# Mutating a minibinder against a Bacillota spore coat protein

The starting design was a 78-residue minibinder that laid two helices against a largely helical face of a spore coat protein from Bacillota. The structures and outcomes here came from computation rather than experiment, so treat them as plausible guesses.

Target sequence, possibly a single domain: MKGLKTNHFERSVIMALKNTLNLSNLTYQELNSVKEIAGEHLTMSCKFEDYANQVQDPQLKQMFQQASSDAKMTATNLINSL

Starting binder: DSPKEIFEAAVAALSAMSAGGISPKKFRSYAKSLIKTGKEEGMSKEEVLKIIEEASDDEMEEEFLEILLSVLEEIYNN

Structure prediction before any mutation:
Amino acid sequence: MKGLKTNHFERSVIMALKNTLNLSNLTYQELNSVKEIAGEHLTMSCKFEDYANQVQDPQLKQMFQQASSDAKMTATNLINSL
Amino acid sequence: DSPKEIFEAAVAALSAMSAGGISPKKFRSYAKSLIKTGKEEGMSKEEVLKIIEEASDDEMEEEFLEILLSVLEEIYNN
Repeated sequence: MKGLKTNHFERSVIMALKNTLNLSNLTYQELNSVKEIAGEHLTMSCKFEDYANQVQDPQLKQMFQQASSDAKMTATNLINSL
Repeated sequence: DSPKEIFEAAVAALSAMSAGGISPKKFRSYAKSLIKTGKEEGMSKEEVLKIIEEASDDEMEEEFLEILLSVLEEIYNN
């Protein structure tokens, strides 16, 4: 799976959290990075919902609703892994 | 937000979905609706292509990028 960079940082952070048996193995910077990524996804989720309400095409509305749900789920999963 | 900003956000959403495991068939369906809408709003093929290139940020898998480019040709050459 070479050249796949879109979720590389997120996957690295998630994998580090899954492999951590003790919270003392996470640095302050790693915890802040997870918080920032989750916050960015919540912001994206809100924006996608707003766009879903603005578009007229039913298929695009569904696309933005799906993207909003996906971003919210990603943020929730990141937070729950702490 | 302007129609162009919404279009750019839609391309970014598709890029994120490609990383999240959306089926190619569903991706193509969304891509068709998006690109058709952009053309109907008066966006040129060149404008749409530039937005796709900028939003994919070289991180979209080749399969999904090929689907998006194929749909672009289909819509603008019909």

On binder helix 1, Ile6, Ala9, Ala10 and Ala13 covered the target's aromatic Phe48, Tyr51 and Phe64, while Leu14 and Met17 met target Met63. Helix 2 lay along target Gln59, Leu60 and Met63. Each step mutated the best binder so far, called the template, and was compared with it.

## Step 1: Proline in place of Asp1, histidine in place of Thr37

With proline in place of Asp1 and histidine in place of Thr37, the binder was predicted to be equivalent. Proline gave up a hydrogen bond to target Tyr51 but rested against it and Gln54, which binder Ile6 released. Histidine touched target Leu60 as threonine had. Neither mutation was kept.

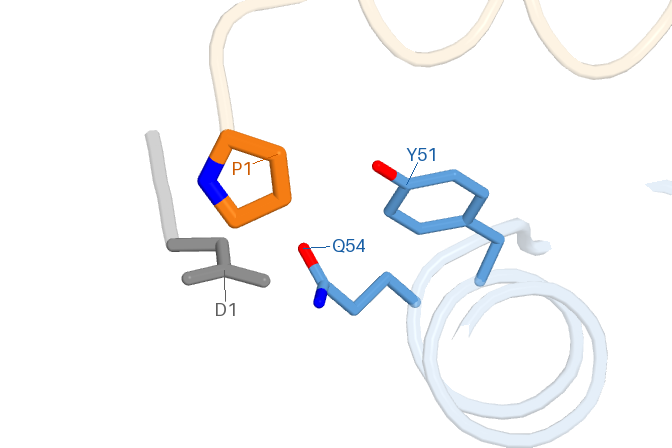
Proline in place of Asp1 beside target Tyr51 and Gln54, with the old side chain gray, the new one orange and target residues blue. Dashes in these pictures mark polar contacts in a single prediction; the text counts only contacts that most of the models share.

## Step 2: Valine in place of Leu14, arginine in place of Met17

Valine in place of Leu14 with arginine in place of Met17 gave a poorer predicted binder than the template. Valine still reached target Met63. Arginine exchanged packing against target Met63, Gln66 and Ala67 for a salt bridge to Asp70, which perhaps could not repay the lost nonpolar contact.

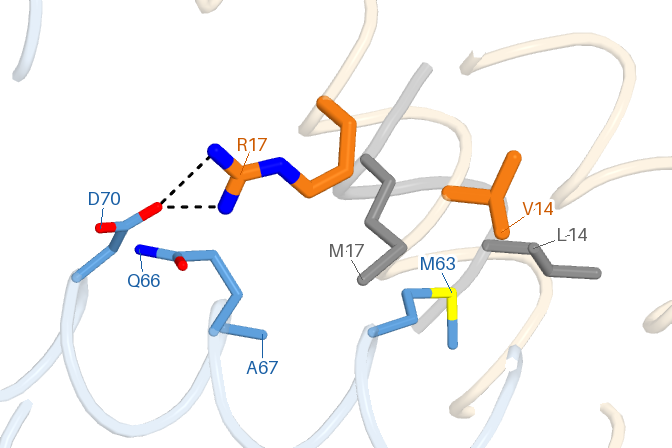
Arginine and valine at binder positions 17 and 14, with target Met63, Gln66, Ala67 and Asp70.

## Step 3: Proline in place of Ala19, glutamate in place of Tyr30

With proline in place of Ala19 and glutamate in place of Tyr30, the modelled complex seemed far more loosely bound. No reliable pose emerged. Proline may have disrupted helix 1, or glutamate's charge may have sat badly where tyrosine had covered target Met63.

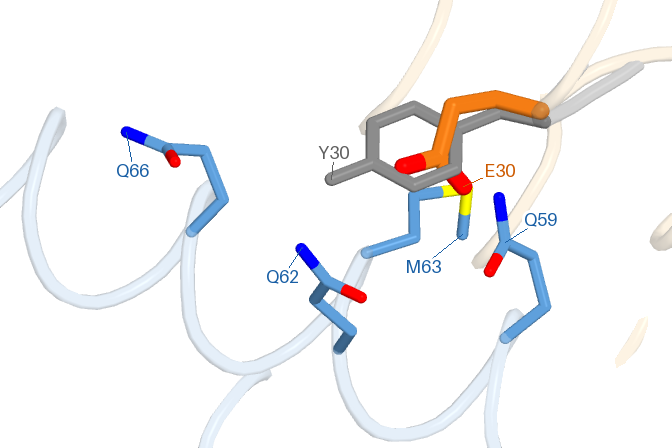
Glutamate in place of Tyr30, overlaid on the earlier pose near target Gln59, Gln62 and Met63.

## Step 4: Glutamine in place of Ser29

Installing glutamine in place of Ser29 produced a binder computed to be equivalent. Serine's hydrogen bond to target Gln59 dwindled to a glancing touch, suggesting that the bond was worth little. Serine stayed.

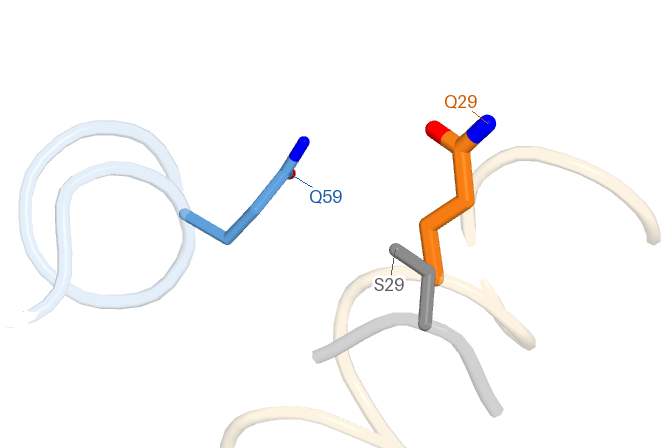
Glutamine in place of Ser29, beside target Gln59.

## Step 5: Leucine in place of Met17

Leucine in place of Met17 made a better predicted binder, which became the template. Leucine held target Gln66 and Ala67 but let go of Met63. Binder Ala9 and Ala13 gained target Phe64, while binder Ile6 and Leu34 lost some packing. The branched, less flexible side chain may have seated helix 1 more favorably.

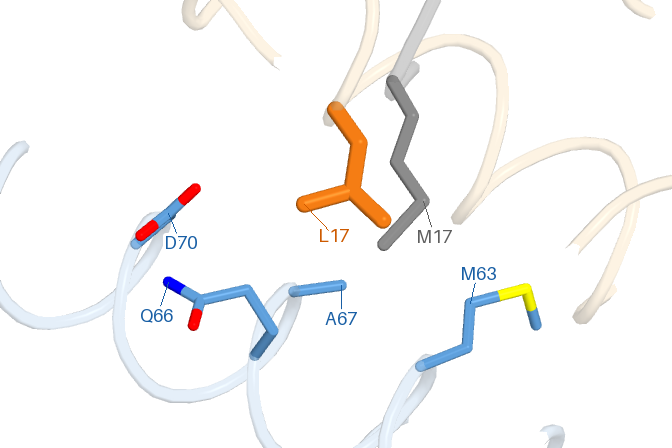
Leucine in place of Met17, with target Met63, Gln66, Ala67 and Asp70.

## Step 6: Glycine in place of Asp58

With glycine in place of Asp58, the computed complex seemed just as tightly bound. The loop aspartate had no consistent partner, and glycine only grazed target His8. The template was unchanged.

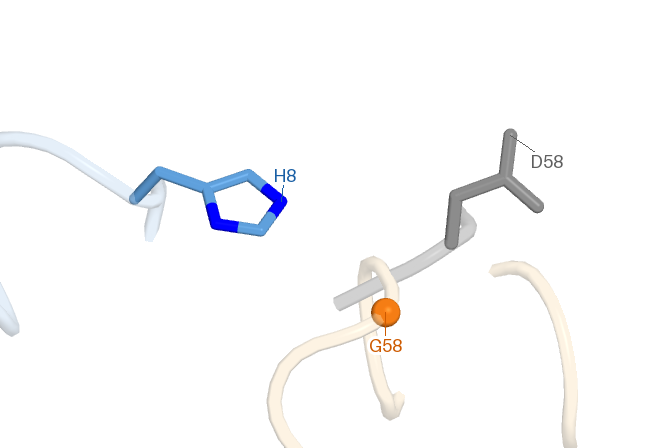
Glycine in place of Asp58, near target His8.

## Step 7: Lysine in place of Ser29, threonine in place of Ser33

With lysine in place of Ser29 and threonine in place of Ser33, the binder was expected to prove equivalent. Lysine forfeited the hydrogen bond to target Gln59, while threonine leaned on both Gln59 and Leu60. Binder Leu34 also regained target Leu60, but the pair was not adopted.

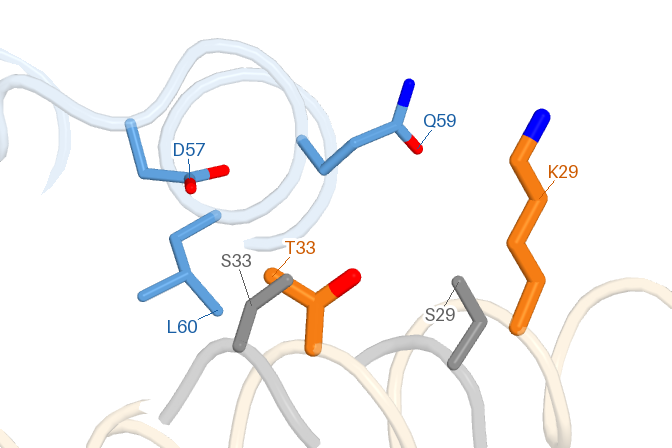
Threonine and lysine at binder positions 33 and 29, with target Asp57, Gln59 and Leu60.

## Step 8: Serine in place of Lys26, glutamine in place of Tyr30

Serine in place of Lys26 plus glutamine in place of Tyr30 was predicted to bind worse than the template. Tyrosine had spanned target Gln59, Gln62 and Met63, whereas glutamine reached only Met63. Serine lost lysine's faint touch on target Gln62. Reduced coverage was a plausible cause, though neither mutation was isolated.

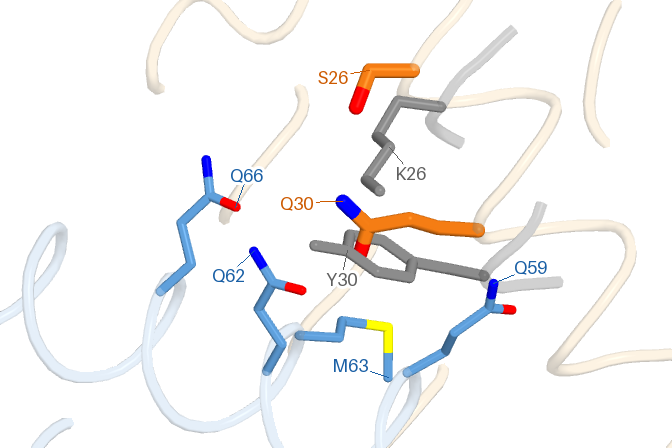
Glutamine and serine at binder positions 30 and 26, with target Gln59, Gln62 and Met63.

## Step 9: Proline in place of Asp1

With proline in place of Asp1, this time alone, the modelled complex seemed as tight as before. Proline kept target Tyr51 and added Gln54 without evident benefit, so aspartate remained.

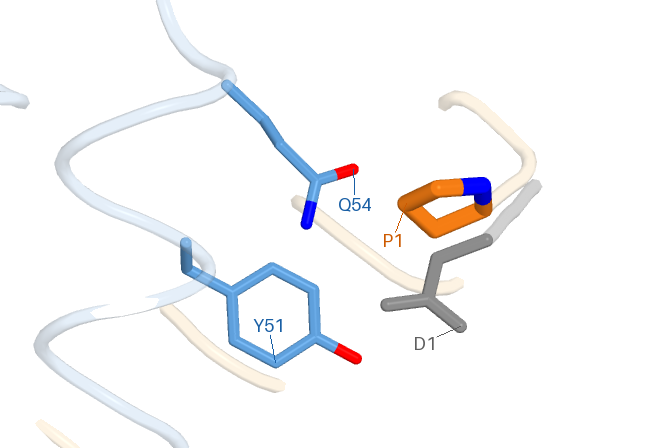
Proline in place of Asp1, beside target Tyr51 and Gln54.

## Step 10: Lysine in place of Leu34

With lysine in place of Leu34, the binder was predicted to be far inferior, and it could not be placed with confidence. Leucine had only brushed target Leu60 in this template, so the damage may have come from pushing a charge into the binder's own hydrophobic packing.

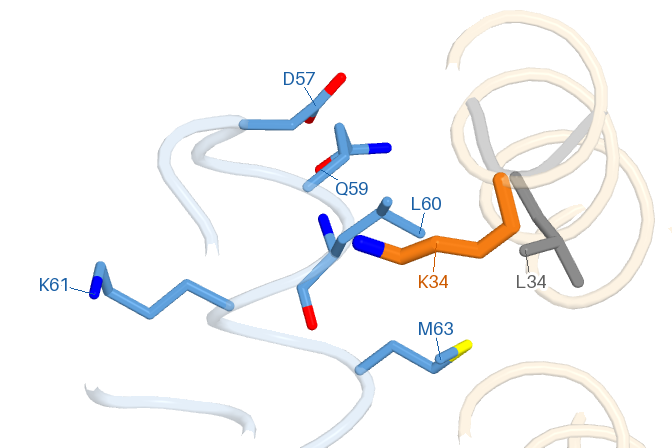
Lysine in place of Leu34, overlaid on the earlier pose near target Gln59, Leu60 and Met63.

## Step 11: Glutamine in place of Lys26

Glutamine in place of Lys26 left predicted binding on par with the template. A marginal contact moved from target Gln62 to Gln59, and binder Tyr30 gained a hydrogen bond to target Gln62. The mutation was not retained.

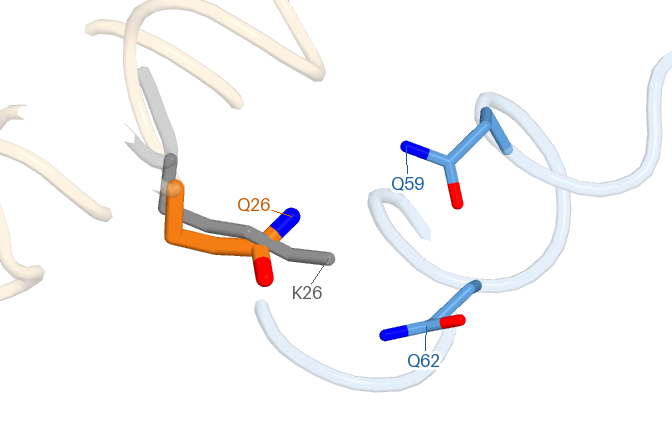
Glutamine in place of Lys26, near target Gln59 and Gln62.

## Step 12: Serine in place of Leu17, threonine in place of Ser33

With serine in place of Leu17 and threonine in place of Ser33, the computed complex seemed much looser. Ser17 hydrogen-bonded to target Asp70 but abandoned leucine's packing against Gln66 and Ala67. Threonine kept target Leu60 and bonded to Gln59. Since step 7 had tolerated that threonine, losing leucine was the likelier cause.

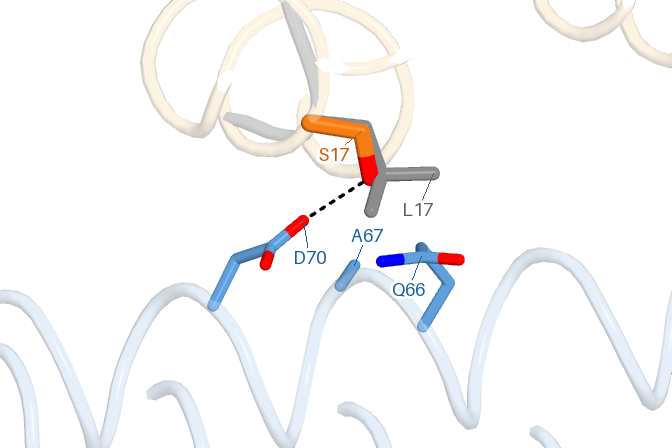
Serine in place of Leu17 near target Gln66, Ala67 and Asp70, with the old binder overlaid on the new pose.

## Step 13: Aspartate in place of Ala13, tryptophan in place of Leu34

Installing aspartate in place of Ala13 and tryptophan in place of Leu34 gave a greatly inferior predicted binder with no trustworthy pose. Alanine had nestled against target Phe48 and Phe64, an unwelcoming spot for a charge. Tryptophan may also have overfilled leucine's space, so either could have been responsible.

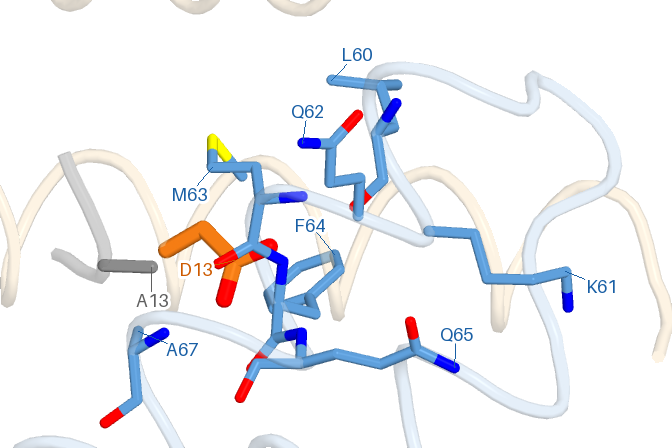
Aspartate in place of Ala13, overlaid on the earlier pose near target Met63, Phe64 and Ala67.

## Step 14: Threonine in place of Tyr30, alanine in place of Asp57

Threonine in place of Tyr30 with alanine in place of binder Asp57 was computed to be poorer than the template. Threonine kept target Met63 but lost Gln59 and Gln62, and alanine dropped a slight contact with target Lys5. New contacts elsewhere apparently did not compensate. Threonine's modest helix propensity may have contributed.

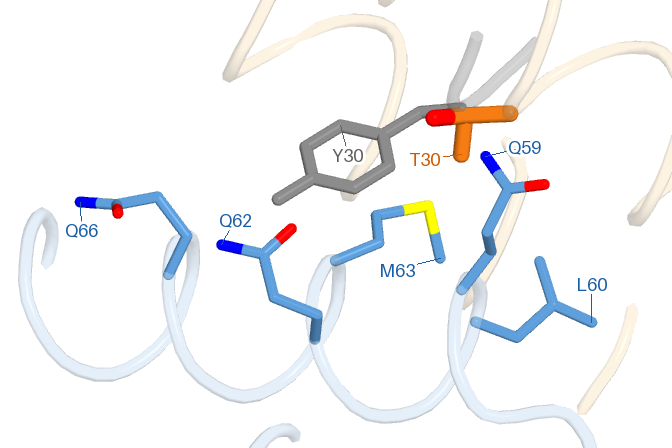
Threonine in place of Tyr30, with target Gln59, Gln62 and Met63.

## Step 15: Glycine in place of Ala9, alanine in place of Ser33

With glycine in place of Ala9 and alanine in place of Ser33, the modelled complex seemed more tightly bound, and both mutations entered the template. Glycine only skimmed target Tyr51 and Phe64, where alanine had packed, but binder Ile6 recovered target Gln54 and Phe64. Ala33 touched target Gln59 as well as Leu60, and binder Leu34 returned to that leucine. Glycine may have let the helix settle closer, and alanine suits a helix facing a nonpolar surface, but the credit could not be divided.

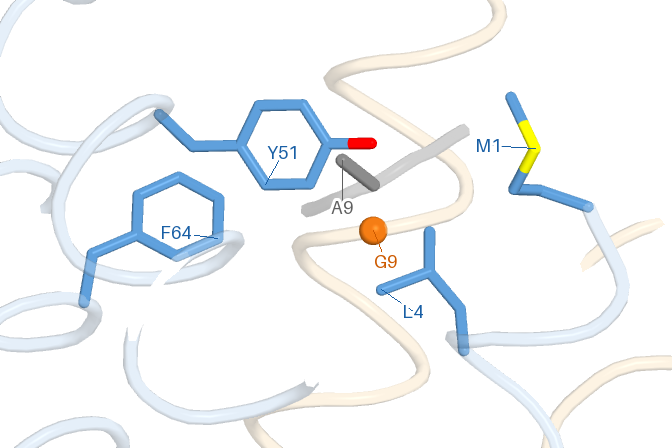
Glycine in place of Ala9, with target Met1, Leu4, Tyr51 and Phe64.

## Step 16: Leucine in place of Asp1

With leucine in place of Asp1, the binder was expected to prove inferior. Leucine removed a like charge near target Asp50 and contacted Tyr51 and Gln54, but binder Ile6 lost both of those partners. Because proline had been tolerated here, displacing Ile6 from target Tyr51 seemed a better explanation than losing aspartate.

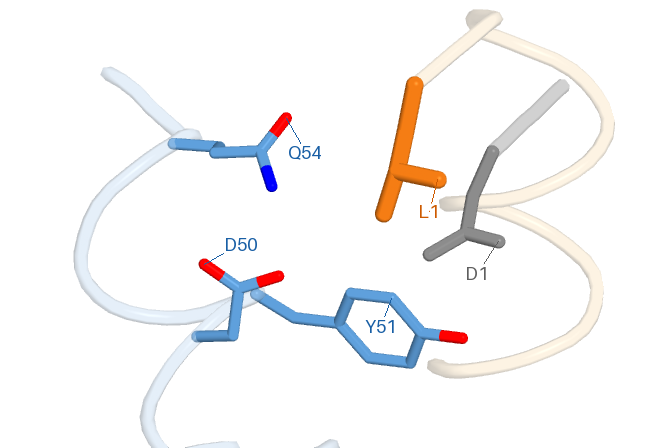
Leucine in place of Asp1, with target Asp50, Tyr51 and Gln54.

## Step 17: Glutamine in place of Ala16

Glutamine in place of Ala16 was predicted to match the template. Alanine had no lasting contact, whereas glutamine reached target Phe48, Asp70 and Ala71. Possibly offsetting this, binder Leu34 left target Leu60, and binder Glu59 lost its salt bridge to target Arg11. Alanine stayed.

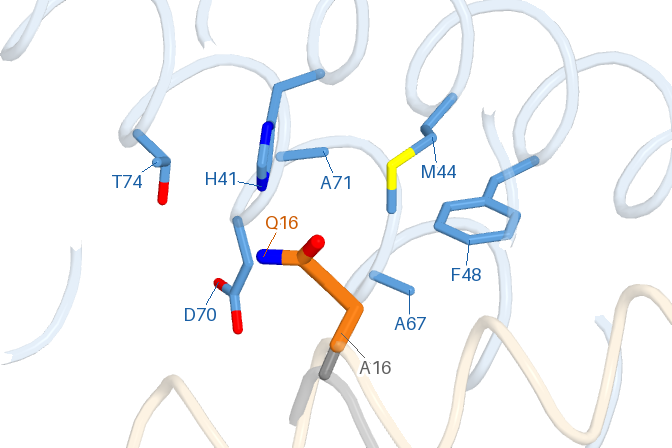
Glutamine in place of Ala16, with target Phe48, Asp70 and Ala71.

## Step 18: Glutamine in place of Ala16, lysine in place of Ser29

With glutamine in place of Ala16 and lysine in place of Ser29, the computed complex seemed about equally tight. Glutamine now met target Met44, Phe48 and Ala71, while lysine lay against target Gln59 instead of hydrogen-bonding to it. The wider footprint brought no clear gain and was not kept.

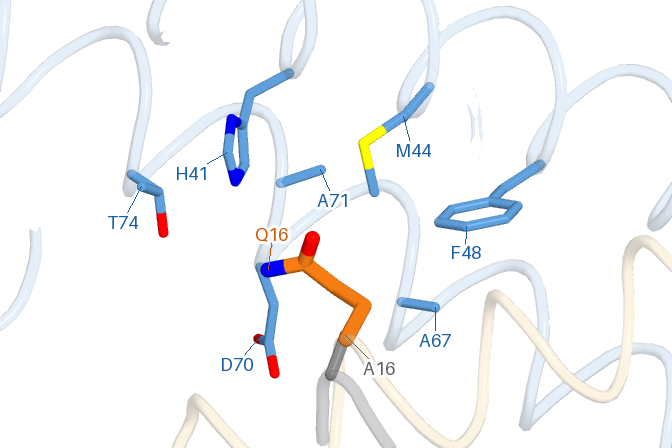
Glutamine in place of Ala16, with target Met44, Phe48 and Ala71.

## Step 19: Asparagine in place of Tyr30

With asparagine in place of Tyr30, the binder was predicted to be equivalent. Asparagine lost target Gln62, kept Met63 and hydrogen-bonded to Gln59. Tyrosine stayed, but its ring was apparently dispensable in this template, so the earlier losses involving this position cannot simply be blamed on removing it.

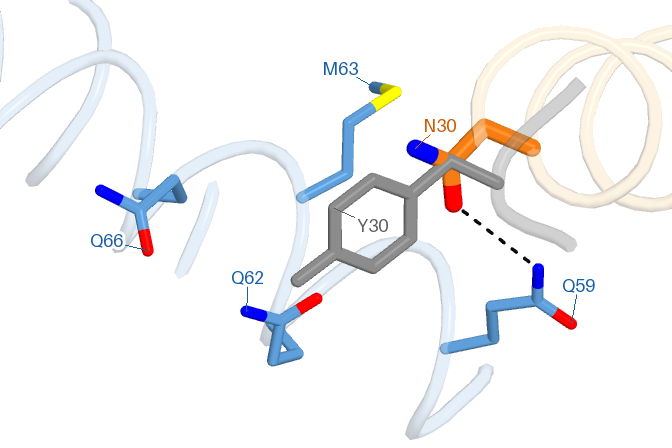
Asparagine in place of Tyr30, with target Gln59, Gln62 and Met63.

## What this target wants from a binder

The best design carried glycine in place of Ala9, leucine in place of Met17 and alanine in place of Ser33. It was predicted to bind far better than the start, with a confidently modelled interface.

Final binder: DSPKEIFEGAVAALSALSAGGISPKKFRSYAKALIKTGKEEGMSKEEVLKIIEEASDDEMEEEFLEILLSVLEEIYNN

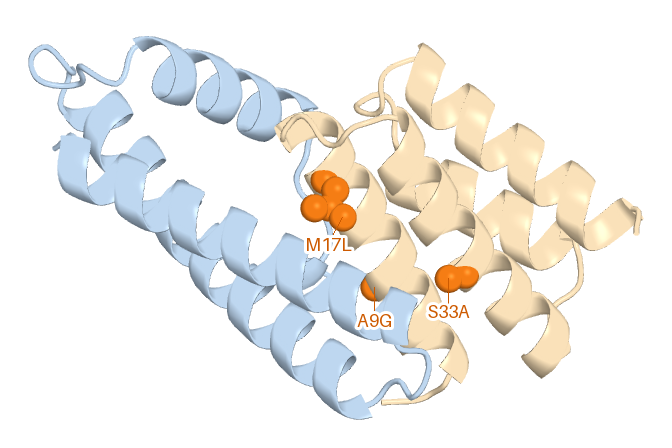
The final complex, with the target pale blue, the binder pale orange and side chains that differ from the start as orange spheres.

The predictions favored a close, mostly nonpolar fit. On binder helix 1, that meant Ile6 against target Tyr51, Gln54 and Phe64, small residues at 9, 10 and 13 over the aromatic patch, and Leu14 on target Met63. Leucine at 17, against target Gln66 and Ala67, was the only gain traced to a single mutation.

On helix 2, they favored small Ala33 and aliphatic Leu34 beside target Leu60, with tyrosine or asparagine at 30 covering target Met63. Binder positions 16, 26, 29 and 58 accepted substitutions without benefit, and extra contacts at the rim earned little.

The predictions argued against trading packing at 17 for a polar bond to target Asp70, and against lysine at 34 or leucine at 1. Aspartate at 13, proline at 19, tryptophan at 34, and glutamate, glutamine or threonine at 30 also looked worth avoiding, though each was tried only alongside another mutation.